# Designing a minibinder against a CheX-like domain

How can a small protein hold a surface that offers both hydrophobic side chains and the polar backbone of a β-strand? Nonpolar groups need close neighbors, while backbone groups that lose water need new hydrogen-bond partners. This is the problem posed by a chemotaxis phosphatase CheX-like domain-containing protein from *Paenibacillus*.

Target sequence: MNHEEQYFQAFMAKSAAYITGLGISGLRELEDDEEGLYLEDVTAFIQLSGVIQGGVILTVDHGLAGALAHKFMLEDITEEEAAQYGVEVVAEIANVISGNALTDRDEHDIFLGAPLVIVTKKAELRSKFSNFFVKRFQTNSGNFYCIYIPSQNKSELARILAI

Starting binder, 79 residues: QAEIGDYRITAEIDDDDDDDADSALVKLTIESENGKREQVFQVFLPAEAAGIKDPRARRAALYGAVPEAIRFMAYLMLN

Structure prediction before any mutation:
């Protein structure tokens, strides 16, 4: 198993363990879907550099993001507060999970960027993902997906967004 | 705006009047011979900037994250 697969296996295992450890129930893995991938409502992106490169992604639907906020904050919050805090909580959880995935491998040559958080209304990714690692999970509070996109070339990414 | 192969990529940032906003609204458009795809998304203040109290510095940090978010989303939409 190469470094990219090893990291992704750790990342998805840590994601499932962390989310269930917070008290989210009903976790199950979903089968792969050949038609494509959707980003859920709240997406945290963390750039990897070093011996592997690319982006690791935790994408969480609105219901689950709110449930995580309730669990993470440890105090009574309103639904409106949970929706607001859900974005920050998803970012923090992604940061913790991505770091925990490195610790299991004892890797000193993989570096993590700060989380970048995006909120969308279910972005449809209609392209076939031949170079992506994807694992989909369902919980009683909502779905989340773990995604890893290896970078083939940093200059290709820069050319896509020549801004 | 940019062109990549047979694609034209345009990004529009909605400049919110609220200086306290921790997010920026972006409309990303990808045009090709086969059609037009649009995606609207919000980019949120990076965690590293959460402690910055100066509104101008916070907004600068937010807008510094927008190009990376656009690149990330365009890459996903084109694949």
């Amino acid at each position: 198993m190469n470094h990219e697969e090893q990291y992704f296996q750790a990342f998805m295992a840590k994601s499932a363990a962390y989310i269930t450890g917070l008290g989210i129930s009903g976790l199950r893995e979903l089968e792969d879907d050949e038609e494509g991938l959707y980003l859920e409502d709240v997406t945290a992106f963390i750039q990897l550099s070093g011996v592997i490169q690319g982006g690791v992604i935790l994408t969480v639907d609105h219901g689950l993001a709110g449930a995580l906020a309730h669990k993470f904050m440890l105090e009574d919050i309103t639904e409106e507060e949970a929706a607001q805090y859900g974005v920050e909580v998803v970012a923090e959880i992604a940061n913790v999970i991505s770091g925990n995935a490195l610790t299991d491998r004892d890797e000193h040559d993989i570096f993590l960027g700060a989380p970048l958080v995006i909120v969308t209304k279910k972005a449809e990714l209609r392209s076939k993902f031949s170079n992506f690692f994807v694992k989909r999970f369902q919980t009683n509070s909502g779905n989340f997906y773990c995604i890893y996109i290896p970078s083939q070339n940093k200059s290709e990414l820069a050319r896509i967004l020549a801004i | 705006q940019a062109e990549i192969g047979d694609y034209r990529i345009t990004a529009e940032i909605d400049d919110d009047d609220d200086d306290d906003a921790d997010s920026a609204l972006v409309k990303l458009t990808i045009e090709s011979e086969n059609g037009k795809r649009e995606q609207v998304f919000q980019v949120f203040l990076p965690a590293e900037a959460a402690g910055i109290k100066d509104p101008r510095a916070r907004r600068a940090a937010l807008y510094g994250a927008v190009p990376e978010a656009i690149r990330f989303m365009a890459y996903l939409m084109l694949n």

All structures and binding effects here are computed, not measured. Each variant is compared with the parent, the best design so far, and its edits carry forward only if it replaces that parent. Edits always refer to the binder, and target residues are marked as such.

## The helix and the fourth strand

What follows from E68D, I70V and M73T in the helix? Glu68 rests against target Leu116 and Met73 against target Leu39 and Ile118, while Ile70 has no consistent partner.

Result: Computed binding goes down, and the binder cannot be placed reliably. The shorter side chains at 68 and 73 may fall short of the hydrophobic surface.

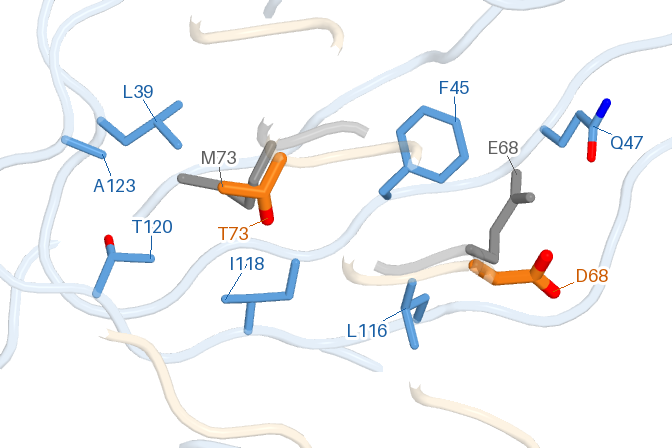
M73T and E68D near target Leu39, Leu116 and Ile118, with old side chains gray, new ones orange and target residues blue. Dashes in these pictures mark polar contacts in a single prediction; the text counts only contacts that most of the models share.

How does the fourth strand respond to F41I and Q42L? Phe41 covers target Ile118 and Thr120, and Gln42 pairs its backbone with target Val119.

Result: This is a predicted loss, with an uncertain binding mode. Leucine can still make a backbone bond, so losing the broad ring at 41 is a plausible cause.

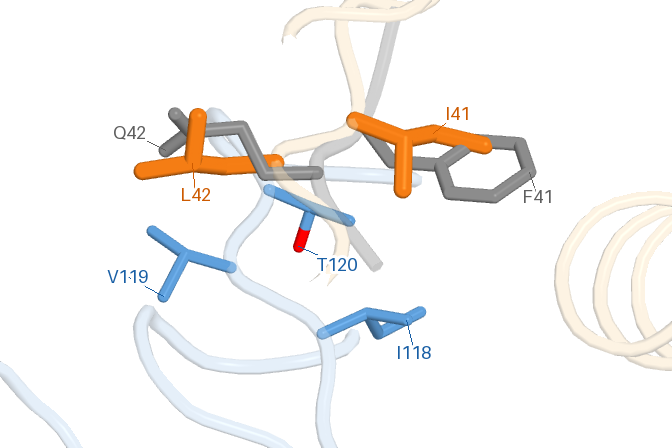
F41I and Q42L beside target Ile118, Val119 and Thr120.

What about R37W, R71L and A74M? Arg37 hydrogen-bonds to the backbone of target Glu124, Arg71 lies against target Leu157 and Leu161, and Ala74 grazes target Ile160.

Result: The variant is a poorer predicted binder, with no dependable placement. Tryptophan may forfeit the arginine's hydrogen bond, but blame cannot be assigned to one edit.

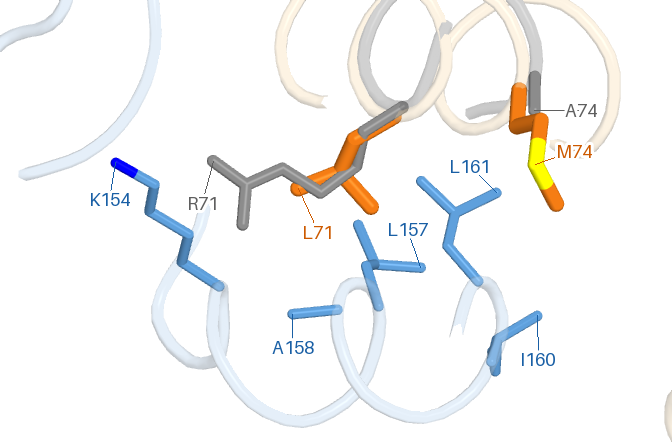
R71L and A74M near target Leu157, Ile160 and Leu161.

What do I4V and L76F do? Ile4, in the first strand, touches target Arg159 and Ile160. Leu76 sits among target Leu39, Leu125, Phe132 and Ile149.

Result: Computed binding is about the same, and the parent stays. Val4 keeps only Ile160, while Phe76 adds target Ile57 to the leucine's partners, suggesting room for a ring.

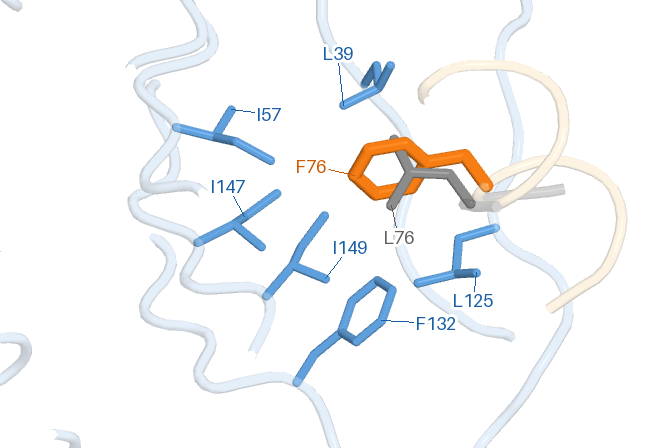
L76F among target Leu39, Ile57, Leu125, Phe132 and Ile149.

How do A2D, F44G and M73Q fare? Ala2 brushes target Ile160, and Met73 meets target Leu39 and Ile118. Phe44 contacts target Val87, Val117 and Val119, and pairs its backbone with Val117.

Result: The combination is computed to be unfavorable, and its position is unresolved. Glycine removes the ring and may loosen the strand, while glutamine brings a polar amide to a nonpolar patch.

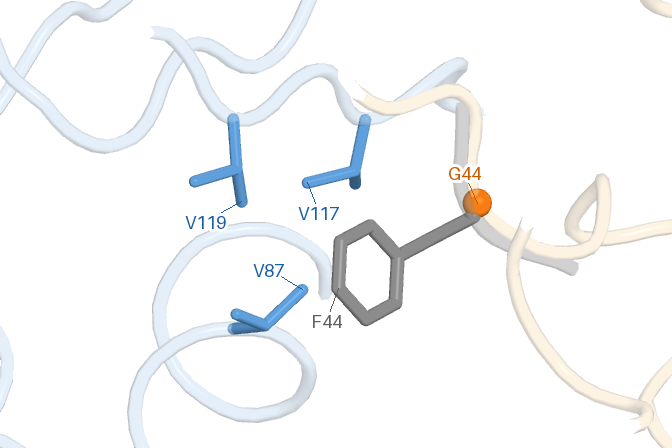
F44G near target Val87, Val117 and Val119, with the variant laid onto the parent's pose.

## The helix's C-terminal end and the neighboring strand

What happens with P67Y, Y75I and L76Y? Pro67 skims target Leu161, and Tyr75 touches target Phe132, Ile149 and Leu157. Leu76 shares the first two and adds target Leu39 and Leu125.

Result: Predicted binding hardly moves, so the parent remains. Ile75 has no lasting contact, Tyr76 meets target Phe45 and Ile149, and Tyr67 only skims Leu161. Binder Arg37 also loses its hydrogen bond. The contacts do not explain why these losses cost so little.

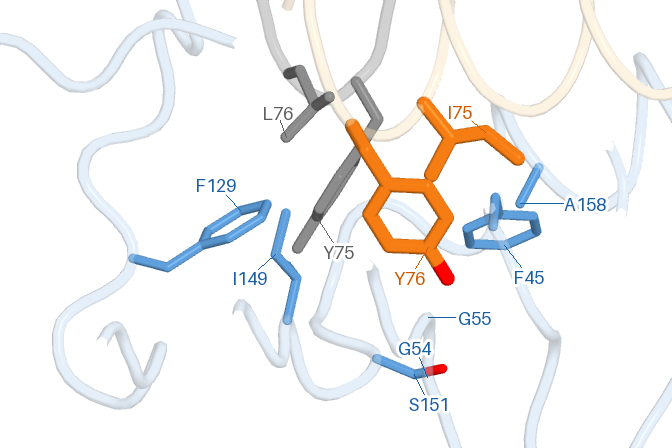
L76Y and Y75I near target Phe45, Phe129 and Ile149.

What comes of V40E, F72L and N79D? Val40 lightly touches target Thr120 and Lys121, Phe72 contacts target Phe45, Ile57 and Ile118, and Asn79 leans on target Phe132.

Result: Computed binding goes up, and this becomes the parent. Leu72 retains only Phe45, and Asp79 grazes target Arg126 and Lys128. The Glu40 backbone and binder Gln39 now hydrogen-bond to Thr120, and binder Leu76 forms backbone bonds with target Arg126 and Ser127. The smaller residue at 72 may let the binder settle into these bonds.

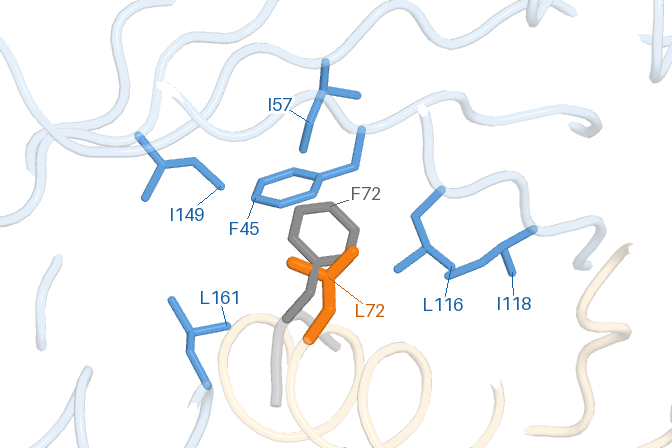
F72L near target Phe45, Ile57 and Ile118.

What is the effect of Y7R, Q39A and E48R? Tyr7 and Glu48 just reach target Lys128 and Ala114, respectively. Gln39 touches target Ala123 and hydrogen-bonds to target Thr120 and the Lys121 backbone.

Result: There is no clear predicted change, and the parent is kept. Neither arginine finds a regular partner, and Ala39 retains only Ala123. Binder Glu40 switches its backbone bond from Thr120 to Lys121, perhaps compensating.

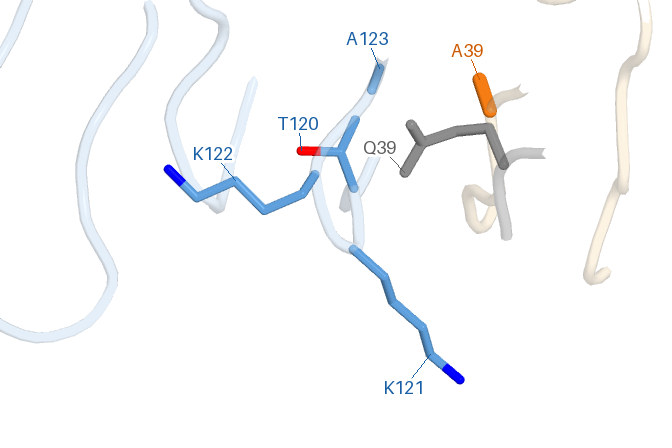
Q39A beside target Thr120, Lys121 and Ala123.

How does the interface take Q39N, V43I and Y75A? Gln39 bonds to target Thr120 and Lys121, and Val43 brushes target Leu116 and Val117. In this parent, Tyr75 contacts target Phe129, Ile149 and Leu157.

Result: The predicted loss is large, leaving no trustworthy arrangement. Alanine may leave a gap at 75, although an earlier variant managed without contacts there, so the other edits may contribute.

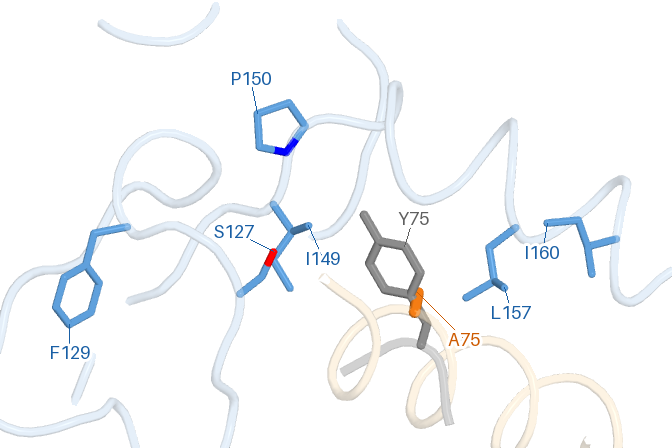
Y75A near target Phe129, Ile149 and Leu157.

## The middle of the helix and its surroundings

What do E68L and A69E bring? Both old residues touch target Leu116, and Ala69 also meets target Ile118.

Result: Computed binding goes down. Leu68 keeps Leu116 and adds target Ile163, while Glu69 keeps only Ile118. Binder Phe44 loses its backbone bond to target Val117, and binder Met73 leaves target Leu39. A larger, charged residue at 69 probably disturbs this tight, nonpolar spot.

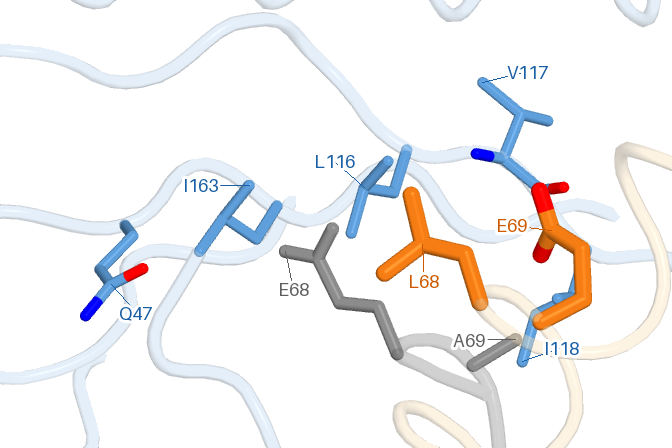
A69E and E68L near target Leu116, Ile118 and Ile163.

What about Q39N, E40W and M77F? Gln39 and the Glu40 backbone hydrogen-bond to target Thr120, while Met77 grazes target Glu124 and Arg126.

Result: This is a poorer predicted binder whose placement is uncertain. The new rings may crowd the target's loop. Both variants with Asn39 lose ground, but neither isolates it.

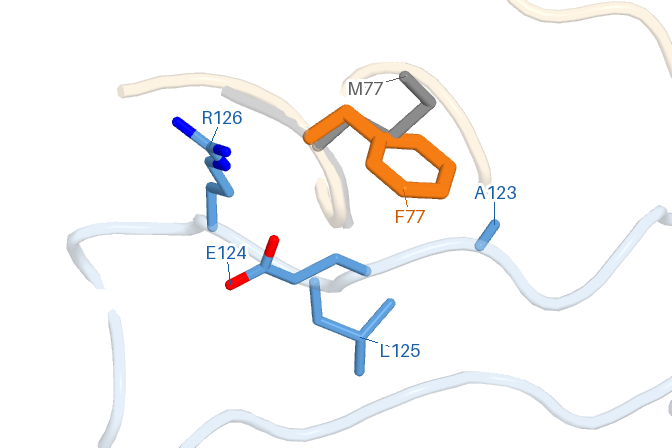
M77F beside target Ala123, Glu124 and Arg126.

How do A65E and Y75F compare with the parent? Ala65 just reaches target Leu116, and Tyr75 lies against target Phe129, Ile149 and Leu157.

Result: Computed binding stays roughly level, and neither edit is kept. Glu65 rests on Leu116. Phe75 retains Ile149 and Leu157, meets target Ser130 and Phe132, and bonds through its backbone to target Ser127. The tyrosine hydroxyl appears dispensable.

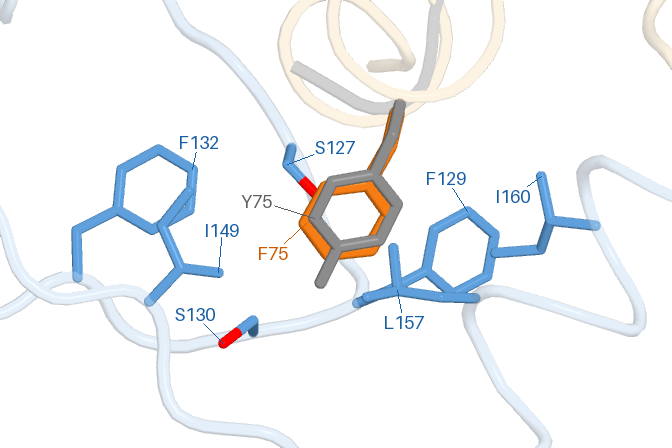
Y75F among target Ser127, Phe132, Ile149 and Leu157.

What follows from A69M, R71W and M73K? Ala69 faces target Leu116 and Ile118, Arg71 meets target Ile160, Leu161 and Ile163, and Met73 touches target Leu39 and Ile118.

Result: The set is computed to be strongly unfavorable, with no reliable docking geometry. Extra bulk at 69 and 71 may clash, and Lys73 would put a charge against hydrophobic residues.

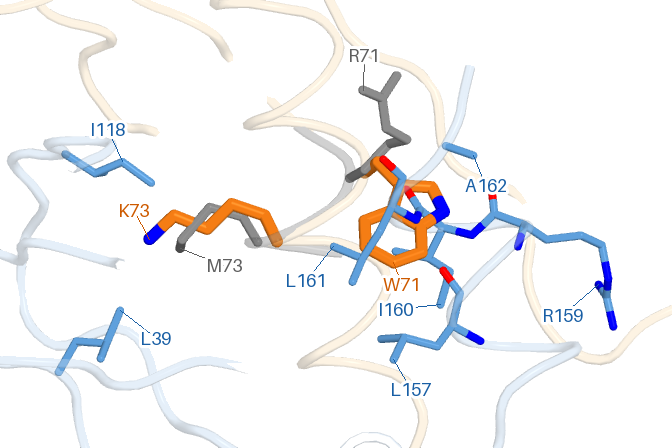
R71W and M73K near target Leu39, Ile118, Ile160 and Leu161, with the variant laid onto the parent's pose.

What happens with P67D, E68F and M77L? Pro67 has no regular partner in this parent, Glu68 touches target Leu116, and Met77 skims target Glu124 and Arg126.

Result: A predicted gain makes this the parent. Phe68 spans Leu116 and target Phe45, where a ring likely suits better than a carboxylate. Asp67 stays clear of the target and Leu77 touches it lightly. Binder Asp79 also gains a salt bridge to Arg126, so the credit may be shared.

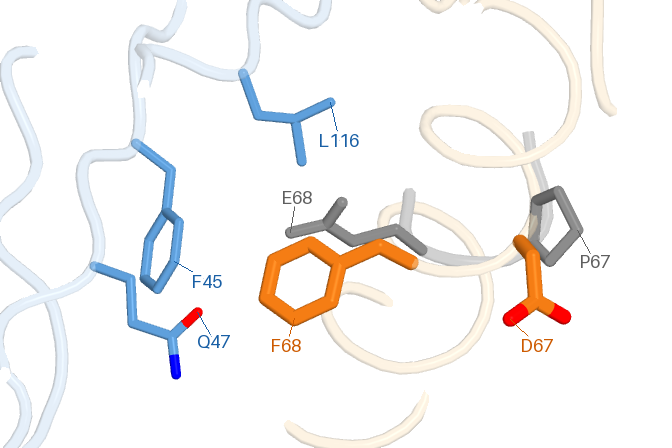
E68F and P67D, with target Phe45, Gln47 and Leu116.

What do Q42R and R71L change? Gln42 pairs its backbone with target Val119, and Arg71 rests on target Leu161.

Result: The variant is a better predicted binder and takes over as parent. Arg42 preserves the backbone bond, and Leu71 contacts both Leu161 and target Ile160, a plausible hydrophobic match. The earlier loss with R71L may therefore reflect its companion edits or its different parent.

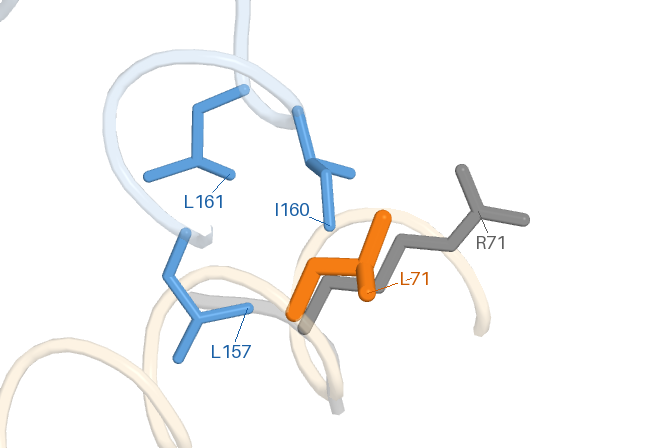
R71L near target Leu157, Ile160 and Leu161.

## The chain ends and loops

How do Y75L, L76Y and D79R fare? Tyr75 contacts target Phe132, Ile149, Leu157, Ala158 and Leu161. Leu76 touches target Leu125 and Phe132 and makes backbone bonds with target Arg126 and Ser127. Asp79 forms the salt bridge to Arg126.

Result: Computed binding goes down sharply, and the binding mode becomes uncertain. Similar edits at 75 and 76 were tolerated in the starting design, which points toward charge repulsion at 79, though the fit here has also changed.

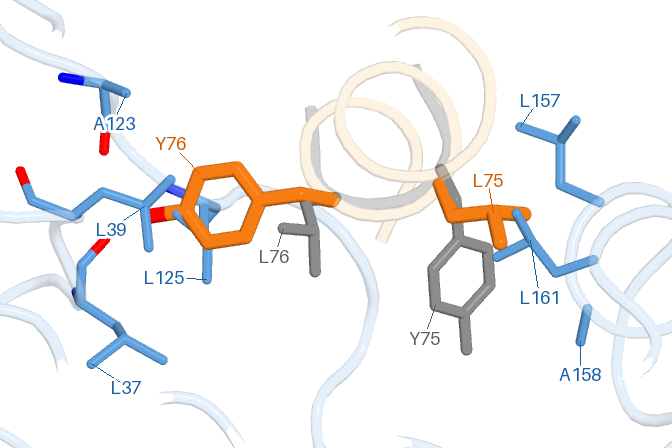
Y75L and L76Y near target Leu39, Leu125 and Leu157, with the variant laid onto the parent's pose.

What is the effect of D19P, D22K and L78Q? Neither aspartate has a consistent target contact, and Leu78 pairs its backbone with target Ser127.

Result: These edits are computed to be favorable and carry forward. Gln78 keeps the backbone bond, Pro19 and Lys22 remain off the interface, and binder Phe68 gains target Ile160. The edited residues' contacts do not explain the gain.

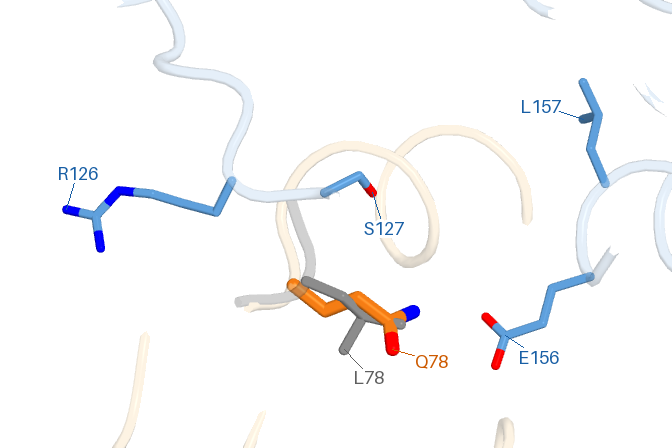
L78Q near target Arg126, Ser127 and Leu157.

What comes of Q1G and L77M? Gln1 has no lasting target contact, while Leu77 rests against target Ala123.

Result: Computed binding goes up, and both edits are kept. Gly1 stays clear, and the restored Met77 only brushes target Ala123, Glu124 and Arg126. Binder Gln39 regains its bond to the target Lys121 backbone, and binder Leu76 regains target Ile149. A small shift in fit may be responsible.

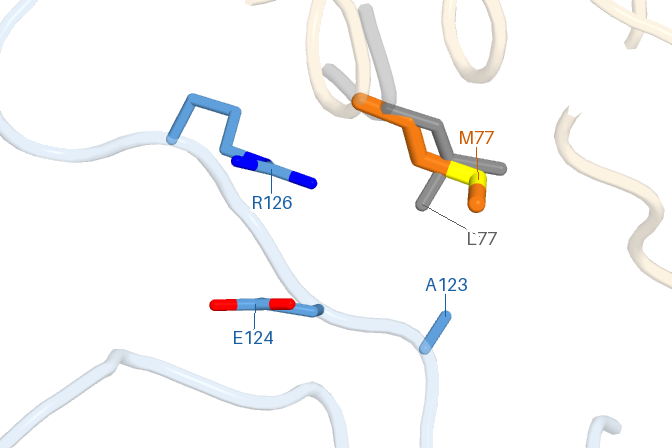
L77M beside target Ala123, Glu124 and Arg126.

## The whole interface

This last parent is the best design overall, a far better predicted binder than the start, with a confidently modelled interface.

Final sequence: GAEIGDYRITAEIDDDDDPDAKSALVKLTIESENGKREQEFRVFLPAEAAGIKDPRARRAALYGAVDFAILLMAYLMQD

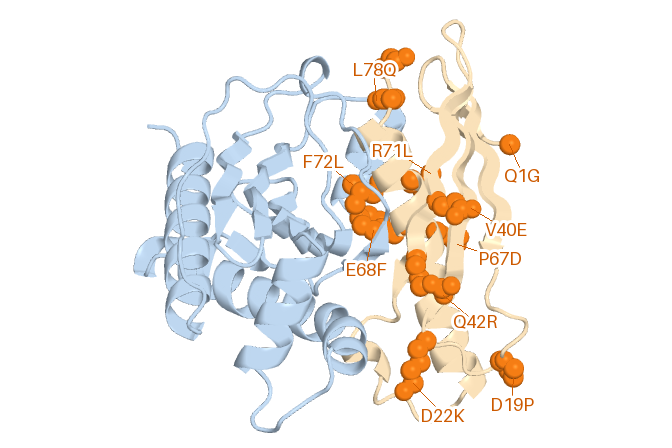
The final complex, with the target pale blue, the binder pale orange and side chains that differ from the start as orange spheres.

Although no edit was tried alone, the predictions favor a paired strand beside a hydrophobic helix face. On the strand, binder positions 42 and 44 make backbone bonds with target Val119 and Val117. Keep rings at 41 and 44, over target Thr120 and the target's valines, respectively. Binder Arg37, Gln39 and Glu40 add hydrogen bonds, though the side chain at 39 seems replaceable by alanine.

On the helix, the predictions favor Phe68 against target Phe45 and Leu116, a small Ala69, Leu71 against target Ile160, Leu72 against target Phe45, and Met73 over target Leu39 and Ile118. Position 75 suits an aromatic ring near target Leu157, and 76 a sizeable hydrophobic residue by target Leu125, Phe132 and Ile149. An acid at 79 complements target Arg126.

The predicted losses argue against bulk or charge at binder position 69, polar residues at 73, removing the strand's rings, and a positive charge at 79.